# Changing a minibinder against a LytTR family transcriptional regulator

Our target was a LytTR family transcriptional regulator from Eubacteriales, or possibly one domain of it.

Target sequence: MKVDIRIDPACGEPAVTITAPALTDEIKALAARLEGGAALVGWDGARAVPLEEADILRCYGEEKGVRVQTPGGVYDLKERLYELEARLDRHAFARISHSEIVNLRKITALDLSLTGTIRITLAGGTVCYASRRYVKKIKEALGL

Starting binder sequence: MTDEELFELALEFAKKGKISELVKKYSYEELKRISEVAKEKAKTEEQQFLAYVFELLVYMANQ

The two are predicted to dock like this:
């Protein structure tokens, strides 16, 4: 697949044109991803960092807003968790509590605690907890 | 292994949760069958929850 980027100062909004010999399922999936909105941006103070969804380990809420953890660091997000839940790939990300979304593809271990919570270990060693009521949401997100 | 033995295996591993050990011993198809047996045989709420957890573990191991 060839990619050609043209910068035109007279251009209003950025646009993407896909030229292909046929409308395949691969092309449809690419178009749907592009229509899903702008790239996610993390904030390190005033510095904007573009984020790749595949690098995201988790998103979580705190008193002061939502943060995203990646291998490169922890950044602030301007989105709320419900907006992120709608925007992130629903086959890869799942809400595990009222305050946390995890990347299911980054899970390295799952354990059941004595209290009936699920202890989730992510790549890099971060530990999160999902309550039993969120197990159903995780399975639905995975098509189970 | 019998279905009863598969069921007990699933419940034990769901409680202990070390998926890396399971993938060393069993193929995905075997793990999937164990999961199906666990769901079929679970009767109590706790067993049903453990079967749900085991199914999730099997899915994650295939990723």
């Amino acid at each position: 697949m060839k990619v050609d980027i043209r910068i035109d100062p007279a251009c209003g909004e950025p646009a993407v044109t896909i030229t292909a010999p046929a409308l395949t399922d691969e092309i449809k999936a690419l178009a749907a991803r592009l229509e899903g909105g702008a790239a996610l941006v993390g904030w390190d103070g005033a510095r904007a960092v573009p984020l790749e969804e595949a690098d995201i380990l988790r998103c979580y809420g705190e008193e002061k807003g939502v943060r995203v953890q990646t291998p490169g660091g922890v950044y602030d997000l301007k989105e709320r968790l419900y907006e992120l839940e709608a925007r992130l790939d629903r086959h890869a990300f799942a809400r595990i509590s009222h305050s946390e979304i995890v990347n299911l593809r980054k899970i390295t271990a799952l354990d059941l605690s004595l209290t009936g919570t699920i202890r989730i270990t992510l790549a890099g060693g971060t530990v999160c907890y999902a309550s039993r009521r969120y197990v159903k949401k995780i399975k639905e997100a995975l098509g189970l | 292994m019998t279905d009863e033995e598969l069921f007990e295996l699933a419940l034990e591993f769901a409680k202990k949760g070390k998926i890396s050990e399971l993938v060393k011993k069993y193929s995905y198809e075997e793990l999937k069958r164990i999961s199906e047996v666990a769901k079929e045989k679970a009767k109590t709420e706790e067993q049903q929850f453990l079967a749900y957890v085991f199914e999730l573990l099997v899915y994650m191991a295939n990723q």

Every structure here was predicted and every binding outcome inferred from those predictions, with nothing measured.

## 1. A14V, K18L, Y52F and L56Y

Our first mutant combined A14V, K18L, Y52F and L56Y, and predicted binding was reduced relative to the starting design, our initial reference. Binder positions 14, 18 and 52 became more hydrophobic, while 56, in the fourth helix, gained a bulky ring. Neither design could be placed reliably on the target, so we had no contacts to explain the loss.

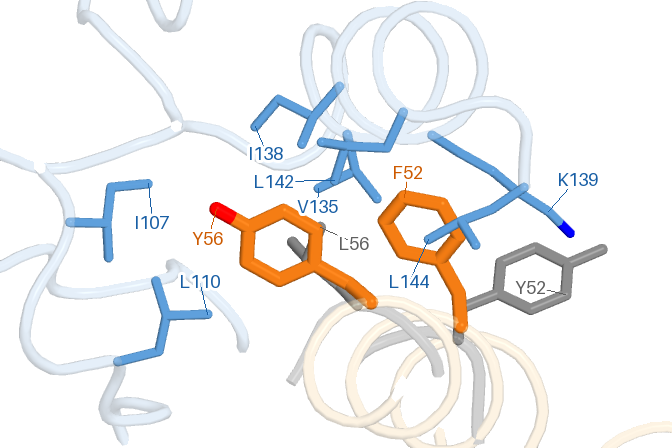
L56Y and Y52F are shown with old side chains in gray, new ones in orange, and target residues including Ile107, Leu110 and Lys139 in blue. Here and below, any dashes link polar atoms that lie close in one sampled model; a bond that most other predictions lack is treated as absent in the text.

## 2. A14I and M60S

Pairing A14I with M60S reduced predicted binding. The binder's first helix gained a branched side chain, and its fourth traded methionine for a small polar one. With the binding geometry still uncertain, neither change could be singled out, and the reference stood.

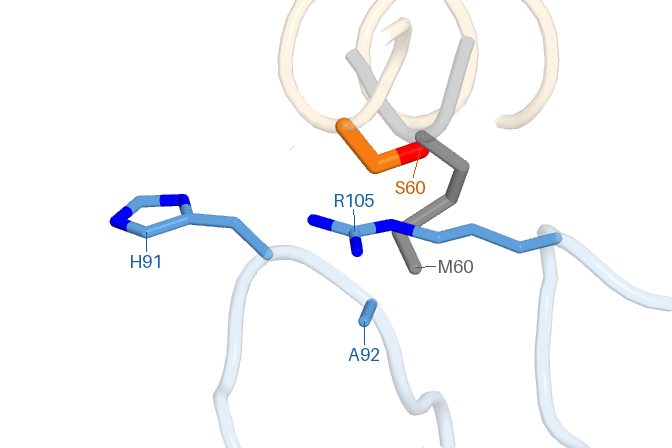
M60S appears with target His91, Ala92 and Arg105, the old binder overlaid on the new pose.

## 3. V53A

With V53A alone, predicted binding was essentially unchanged. Alanine is smaller than valine and generally suits a helix better, but this trim to the fourth helix produced no dependable binding arrangement. The starting design remained the reference.

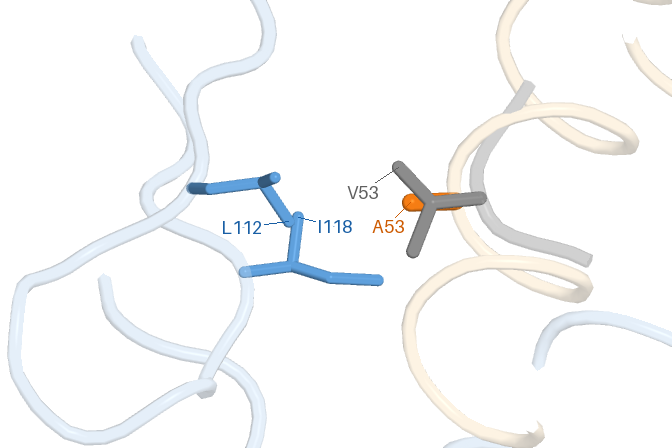
V53A is seen with target Leu112 and Ile118.

## 4. E55K

Next came E55K, which reduced predicted binding and was dropped. It turned a negative charge on the binder's fourth helix positive. That may have suited the target less well, but neither model was trustworthy enough to identify a partner residue.

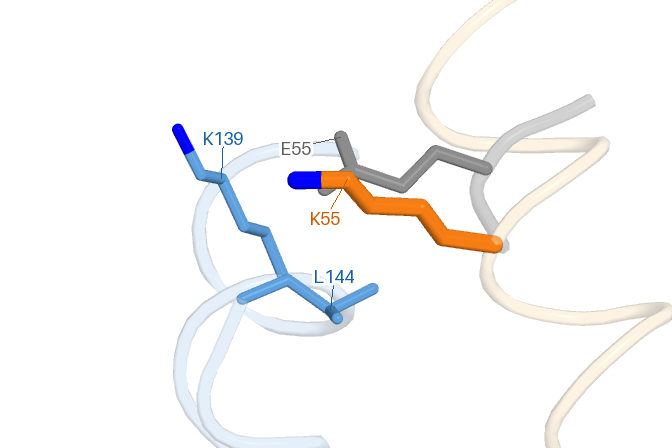
E55K is drawn with target Lys139 and Leu144.

## 5. Y52R and M60K

For Y52R with M60K, predicted binding was reduced, leaving the reference in place. Both changes put long, positive side chains on the fourth helix. Alongside E55K, this suggested that positive charge was unwelcome there, though we again lacked reliable contacts.

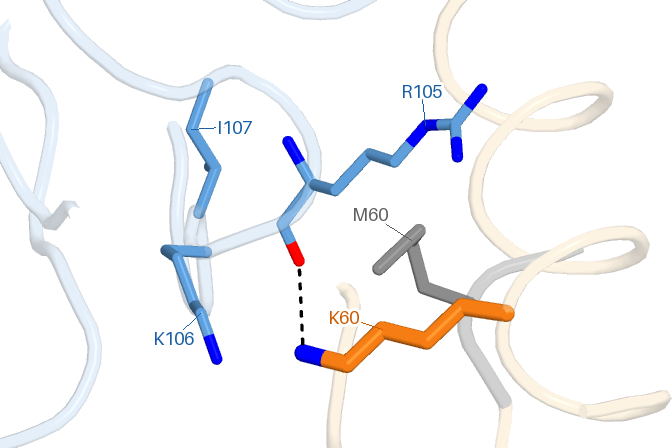
M60K is shown with target Arg105, Lys106 and Ile107, the old binder superimposed on the new pose.

## 6. L50E and M60A

This mutant carried L50E and M60A, and predicted binding was greatly improved. It became the reference, and for the first time we had an interface to read. Binder Ala60 rested against target Ile107, while binder Glu50 only grazed target Leu112.

Why might that have helped? Alanine's small nonpolar side chain could let the helix lie close to the target where methionine or lysine would crowd it, and serine is more polar and less favorable in a helix. But every change at position 60 had come with another, and here L50E might have mattered as much.

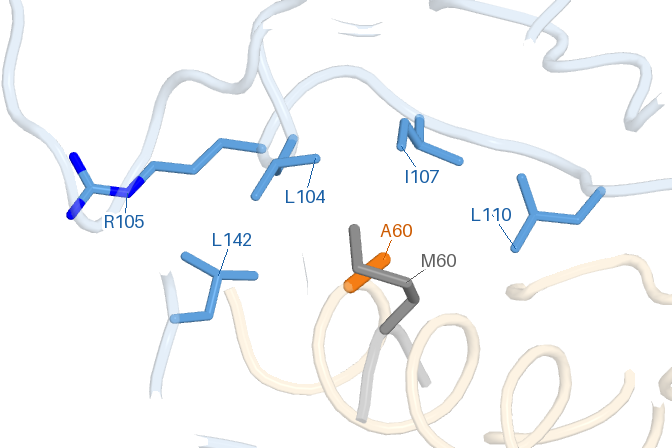
M60A appears with target residues including Leu104, Arg105 and Ile107.

## 7. K16G

K16G sharply reduced predicted binding and was discarded. In the binder's short strand, Lys16 had only brushed target Leu110 and Asp111, yet the glycine mutant had no reliable placement. Such light contacts hardly explained so large a loss. Perhaps glycine loosened the strand, or attraction to the target's aspartate was lost.

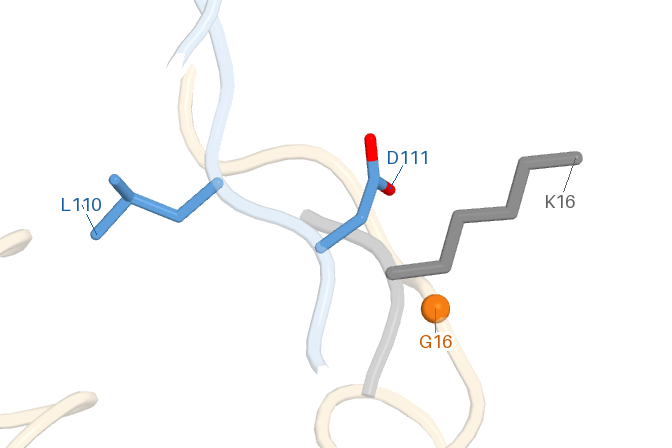
K16G is overlaid on the earlier design's pose, with target Leu110 and Asp111.

## 8. E46K

After E46K, predicted binding was greatly reduced, so the reference held. Binder Glu46 had formed a salt bridge with target Arg132. Lysine would set one positive charge against another, a plausible reason why the model no longer settled on a convincing complex.

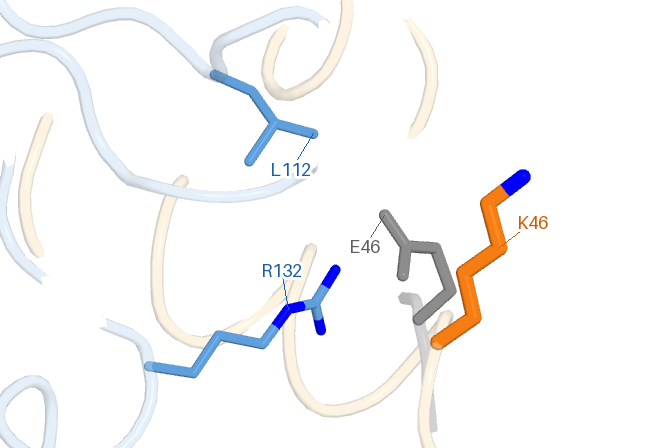
E46K is shown with target Leu112 and Arg132.

## 9. Y52F

On its own, Y52F left predicted binding about the same and was not kept. Binder Tyr52 had leaned on target Lys139. Phenylalanine, lacking the hydroxyl, kept that contact and also reached target Val135 and Leu144. Meanwhile, binder Glu55 lost its salt bridge to target Lys139, so the gain and loss may have cancelled.

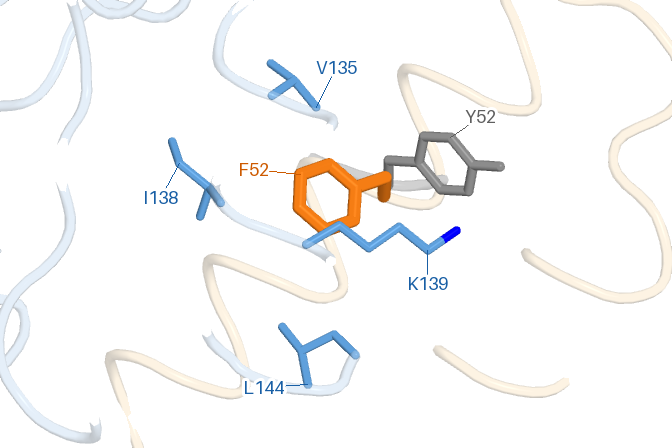
Y52F is drawn with target Val135, Ile138, Lys139 and Leu144.

## 10. A14V and F49V

Together, A14V and F49V strongly reduced predicted binding, and neither was retained. Binder Phe49 had nestled among target Leu112, Ile118, Arg132 and Val135, while binder Ala14 had skimmed target Leu110, Asp111 and Leu112. The mutant's placement was uncertain. Valine may have been too small to replace the ring, too bulky at position 14, or both.

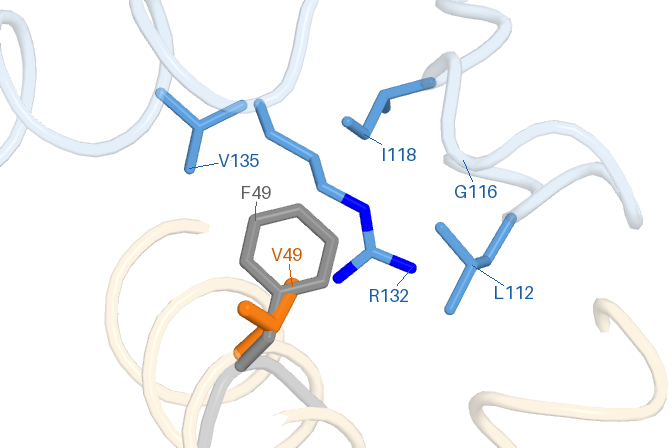
F49V is superimposed on the earlier design's pose, with target residues including Leu112, Ile118 and Val135.

## 11. K18E

The single change K18E improved predicted binding and gave us a new reference. In the binder's strand, lysine and glutamate alike made only glancing contact with target Thr108 and Ala109, so the contacts did not explain the gain. Longer-range attraction to a site bearing arginines and lysines was one possibility.

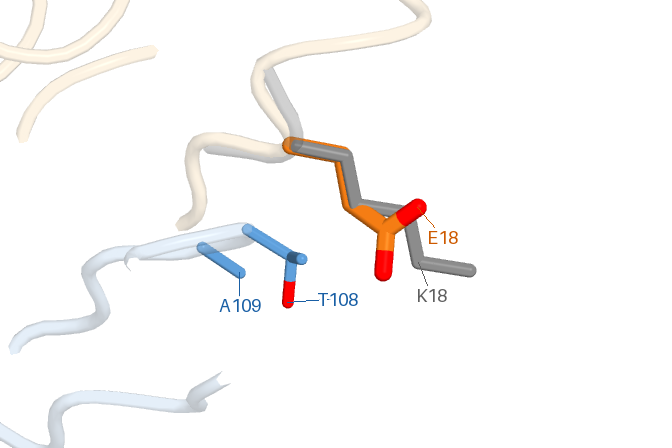
K18E appears with target Thr108 and Ala109.

## 12. A14G, E46P, Y52L and V53A

With A14G, E46P, Y52L and V53A combined, predicted binding was improved, and all four passed into the reference. Binder Gly14 kept just a faint touch on target Leu112. Binder Leu52 still lay against target Lys139, but lacked the contact with target Lys136 that tyrosine had made in the preceding reference. Binder Ala53 settled against target Leu112, where valine had grazed target Leu110 and Ile118. Binder Pro46 had no consistent partner, giving up the salt bridge to target Arg132.

Elsewhere, binder Lys16, Glu18 and Phe49 gained packing against target Asp111, Ala109 and Gly116, respectively. Binder Ile19 and Tyr59 lost theirs against target Ile107 and Leu144, and binder Glu55 lost its salt bridge to target Lys139.

Smaller side chains may have let the binder reseat itself, though no single change could take the credit. Notice that the salt bridge at position 46 was dispensable here, suggesting that E46K had suffered more from its added positive charge.

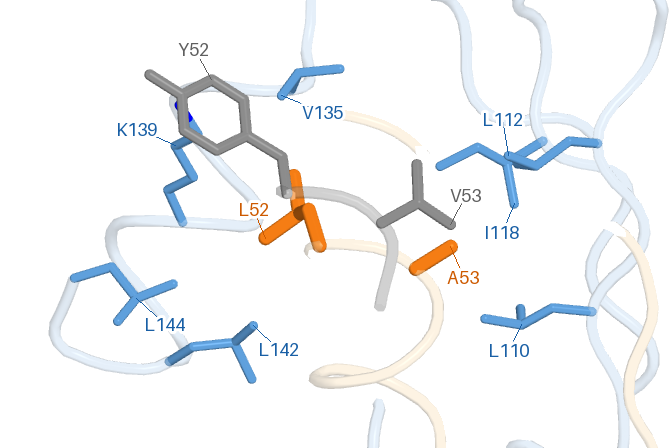
Y52L and V53A are shown with target residues including Leu110, Leu112, Ile118 and Lys139.

## 13. G17I, L52F, E55F and L56P

The combination of G17I, L52F, E55F and L56P greatly reduced predicted binding and was set aside, with no credible complex emerging. Binder Gly17 had shared a backbone hydrogen bond with target Leu110, and binder Leu52 and Glu55 had rested on target Lys139 and Leu144, respectively. Binder Leu56 had occupied the hydrophobic patch of target Leu104, Ile107, Leu110, Ile138 and Leu142.

Proline could have distorted the helix at that patch, and isoleucine could have crowded the strand pairing. We could not separate those effects from the added rings.

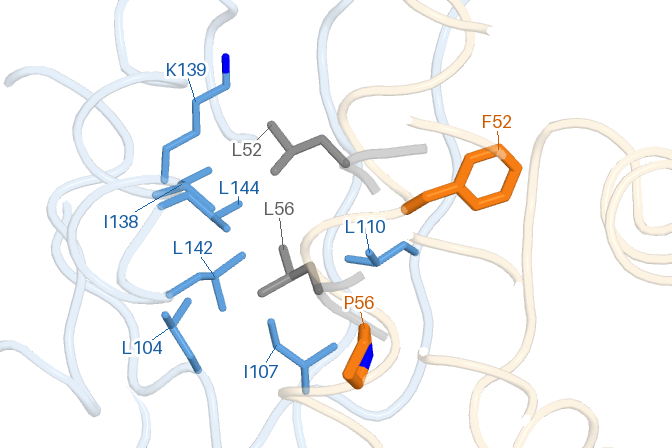
L56P and L52F are overlaid on the earlier design's pose, with target residues including Leu104, Ile138 and Lys139.

## 14. L57I and Y59I

For L57I with Y59I, predicted binding was sharply reduced, and the reference stayed. Binder Leu57 had covered target Ala109 and Leu110. Binder Tyr59 had pressed against target Leu104 and Leu142 while hydrogen bonding to the backbone of target His91. Isoleucine branches close to the backbone and has no hydroxyl, so either change might explain why the mutant lacked a clear binding mode.

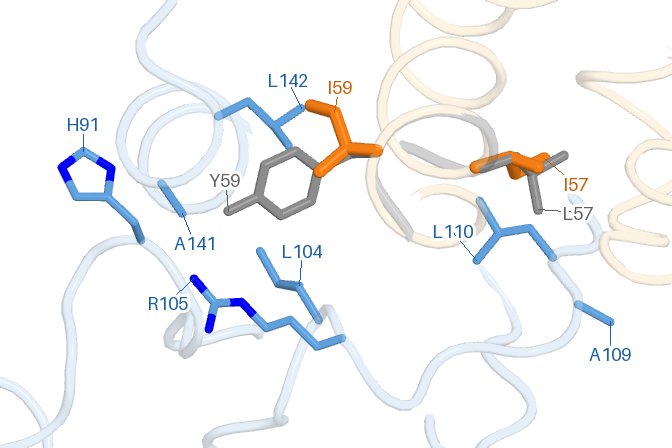
Y59I and L57I are placed on the earlier design's pose, with target residues including His91, Leu104 and Leu110.

## 15. A60K

A60K by itself greatly reduced predicted binding and was rejected. Binder Ala60 had sat against target Ile107, and with lysine there the binder could no longer be positioned reliably. This isolated change supported the idea of a tight spot, poorly suited to a long, charged side chain.

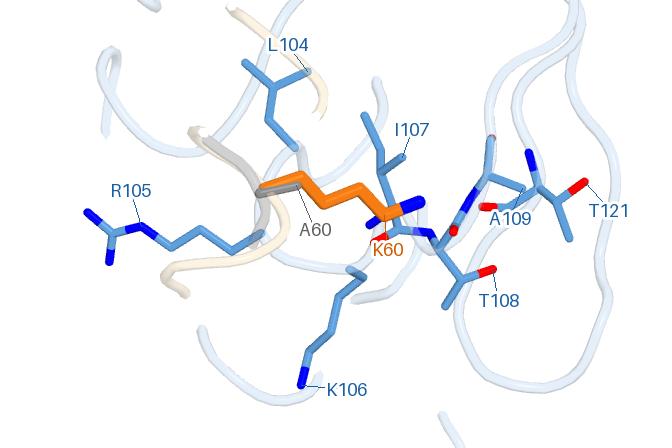
A60K is superimposed on the earlier design's pose, with target residues including Arg105, Lys106 and Ile107.

## 16. G14I

With G14I, predicted binding was strongly reduced, so glycine stayed. Binder Gly14 had scarcely met target Leu112, and losing that touch seemed too little to explain the mutant's uncertain placement. Isoleucine may instead have disturbed the binder's own packing. Consistent with that, every mutant with valine or isoleucine here had lost ground.

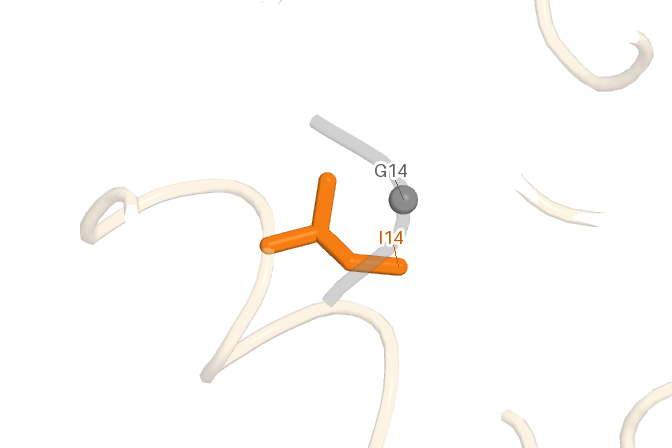
G14I is overlaid on the earlier design's pose, with no target residue near enough to draw.

## 17. K16R, E18Q, Y59F and Q63N

Combining K16R, E18Q, Y59F and Q63N greatly reduced predicted binding, and the reference was retained. Binder Lys16 and Glu18 had lain against target Asp111 and Ala109, respectively. Binder Tyr59 had hydrogen bonded to the backbone of target His91, and binder Gln63 to target Arg105.

Each change looked conservative, yet the mutant had no dependable interface. Phenylalanine lacked the hydroxyl, asparagine had less reach, glutamine removed a charge and arginine reshaped one. Any of these could have contributed.

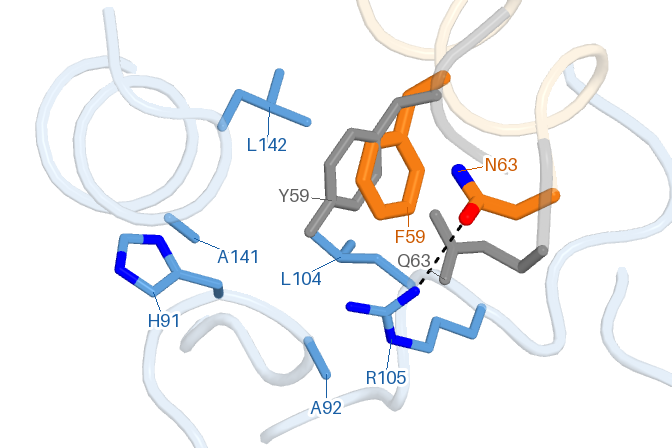
Y59F and Q63N appear with target residues including His91, Leu104, Arg105 and Leu142.

## What the predictions favored

The best design was mutant 12, carrying A14G, K18E, E46P, L50E, Y52L, V53A and M60A. Its predicted binding was greatly improved over the start, and its interface was modelled with confidence.

Final binder sequence: MTDEELFELALEFGKKGEISELVKKYSYEELKRISEVAKEKAKTEPQQFEALAFELLVYAANQ

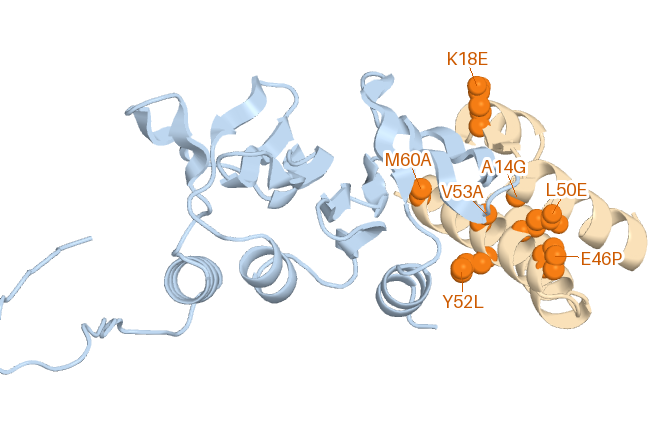
The whole final complex is shown with the target in pale blue, the binder in pale orange and side chains that differ from the start as orange spheres.

So what did this target want? First, the predictions favored backbone pairing along its strand, with binder Lys15, Gly17 and Ile19 hydrogen bonding to target Leu112, Leu110 and Thr108, respectively. Around that pairing, they preferred a small binder residue at 14, lysine over glycine at 16 and glutamate over lysine at 18.

Second, they favored a helix shaped to the target's hydrophobic surface: an aromatic ring at binder position 49, leucines at 56 and 57, and small alanine at 60. Binder Glu50 and Ala53 met target Leu112, while position 52 tolerated tyrosine, phenylalanine or leucine. At the far end, binder Tyr59 and Gln63 supplied hydrogen bonds to target His91 and Arg105.

The predictions argued against branched bulk at binder position 14, glycine at 16, and lysine at 46, 55 or 60. Less certainly, because those changes came in groups, they also disfavored enlarging Gly17, shrinking Phe49, putting proline at 56 and removing the hydroxyl of Tyr59.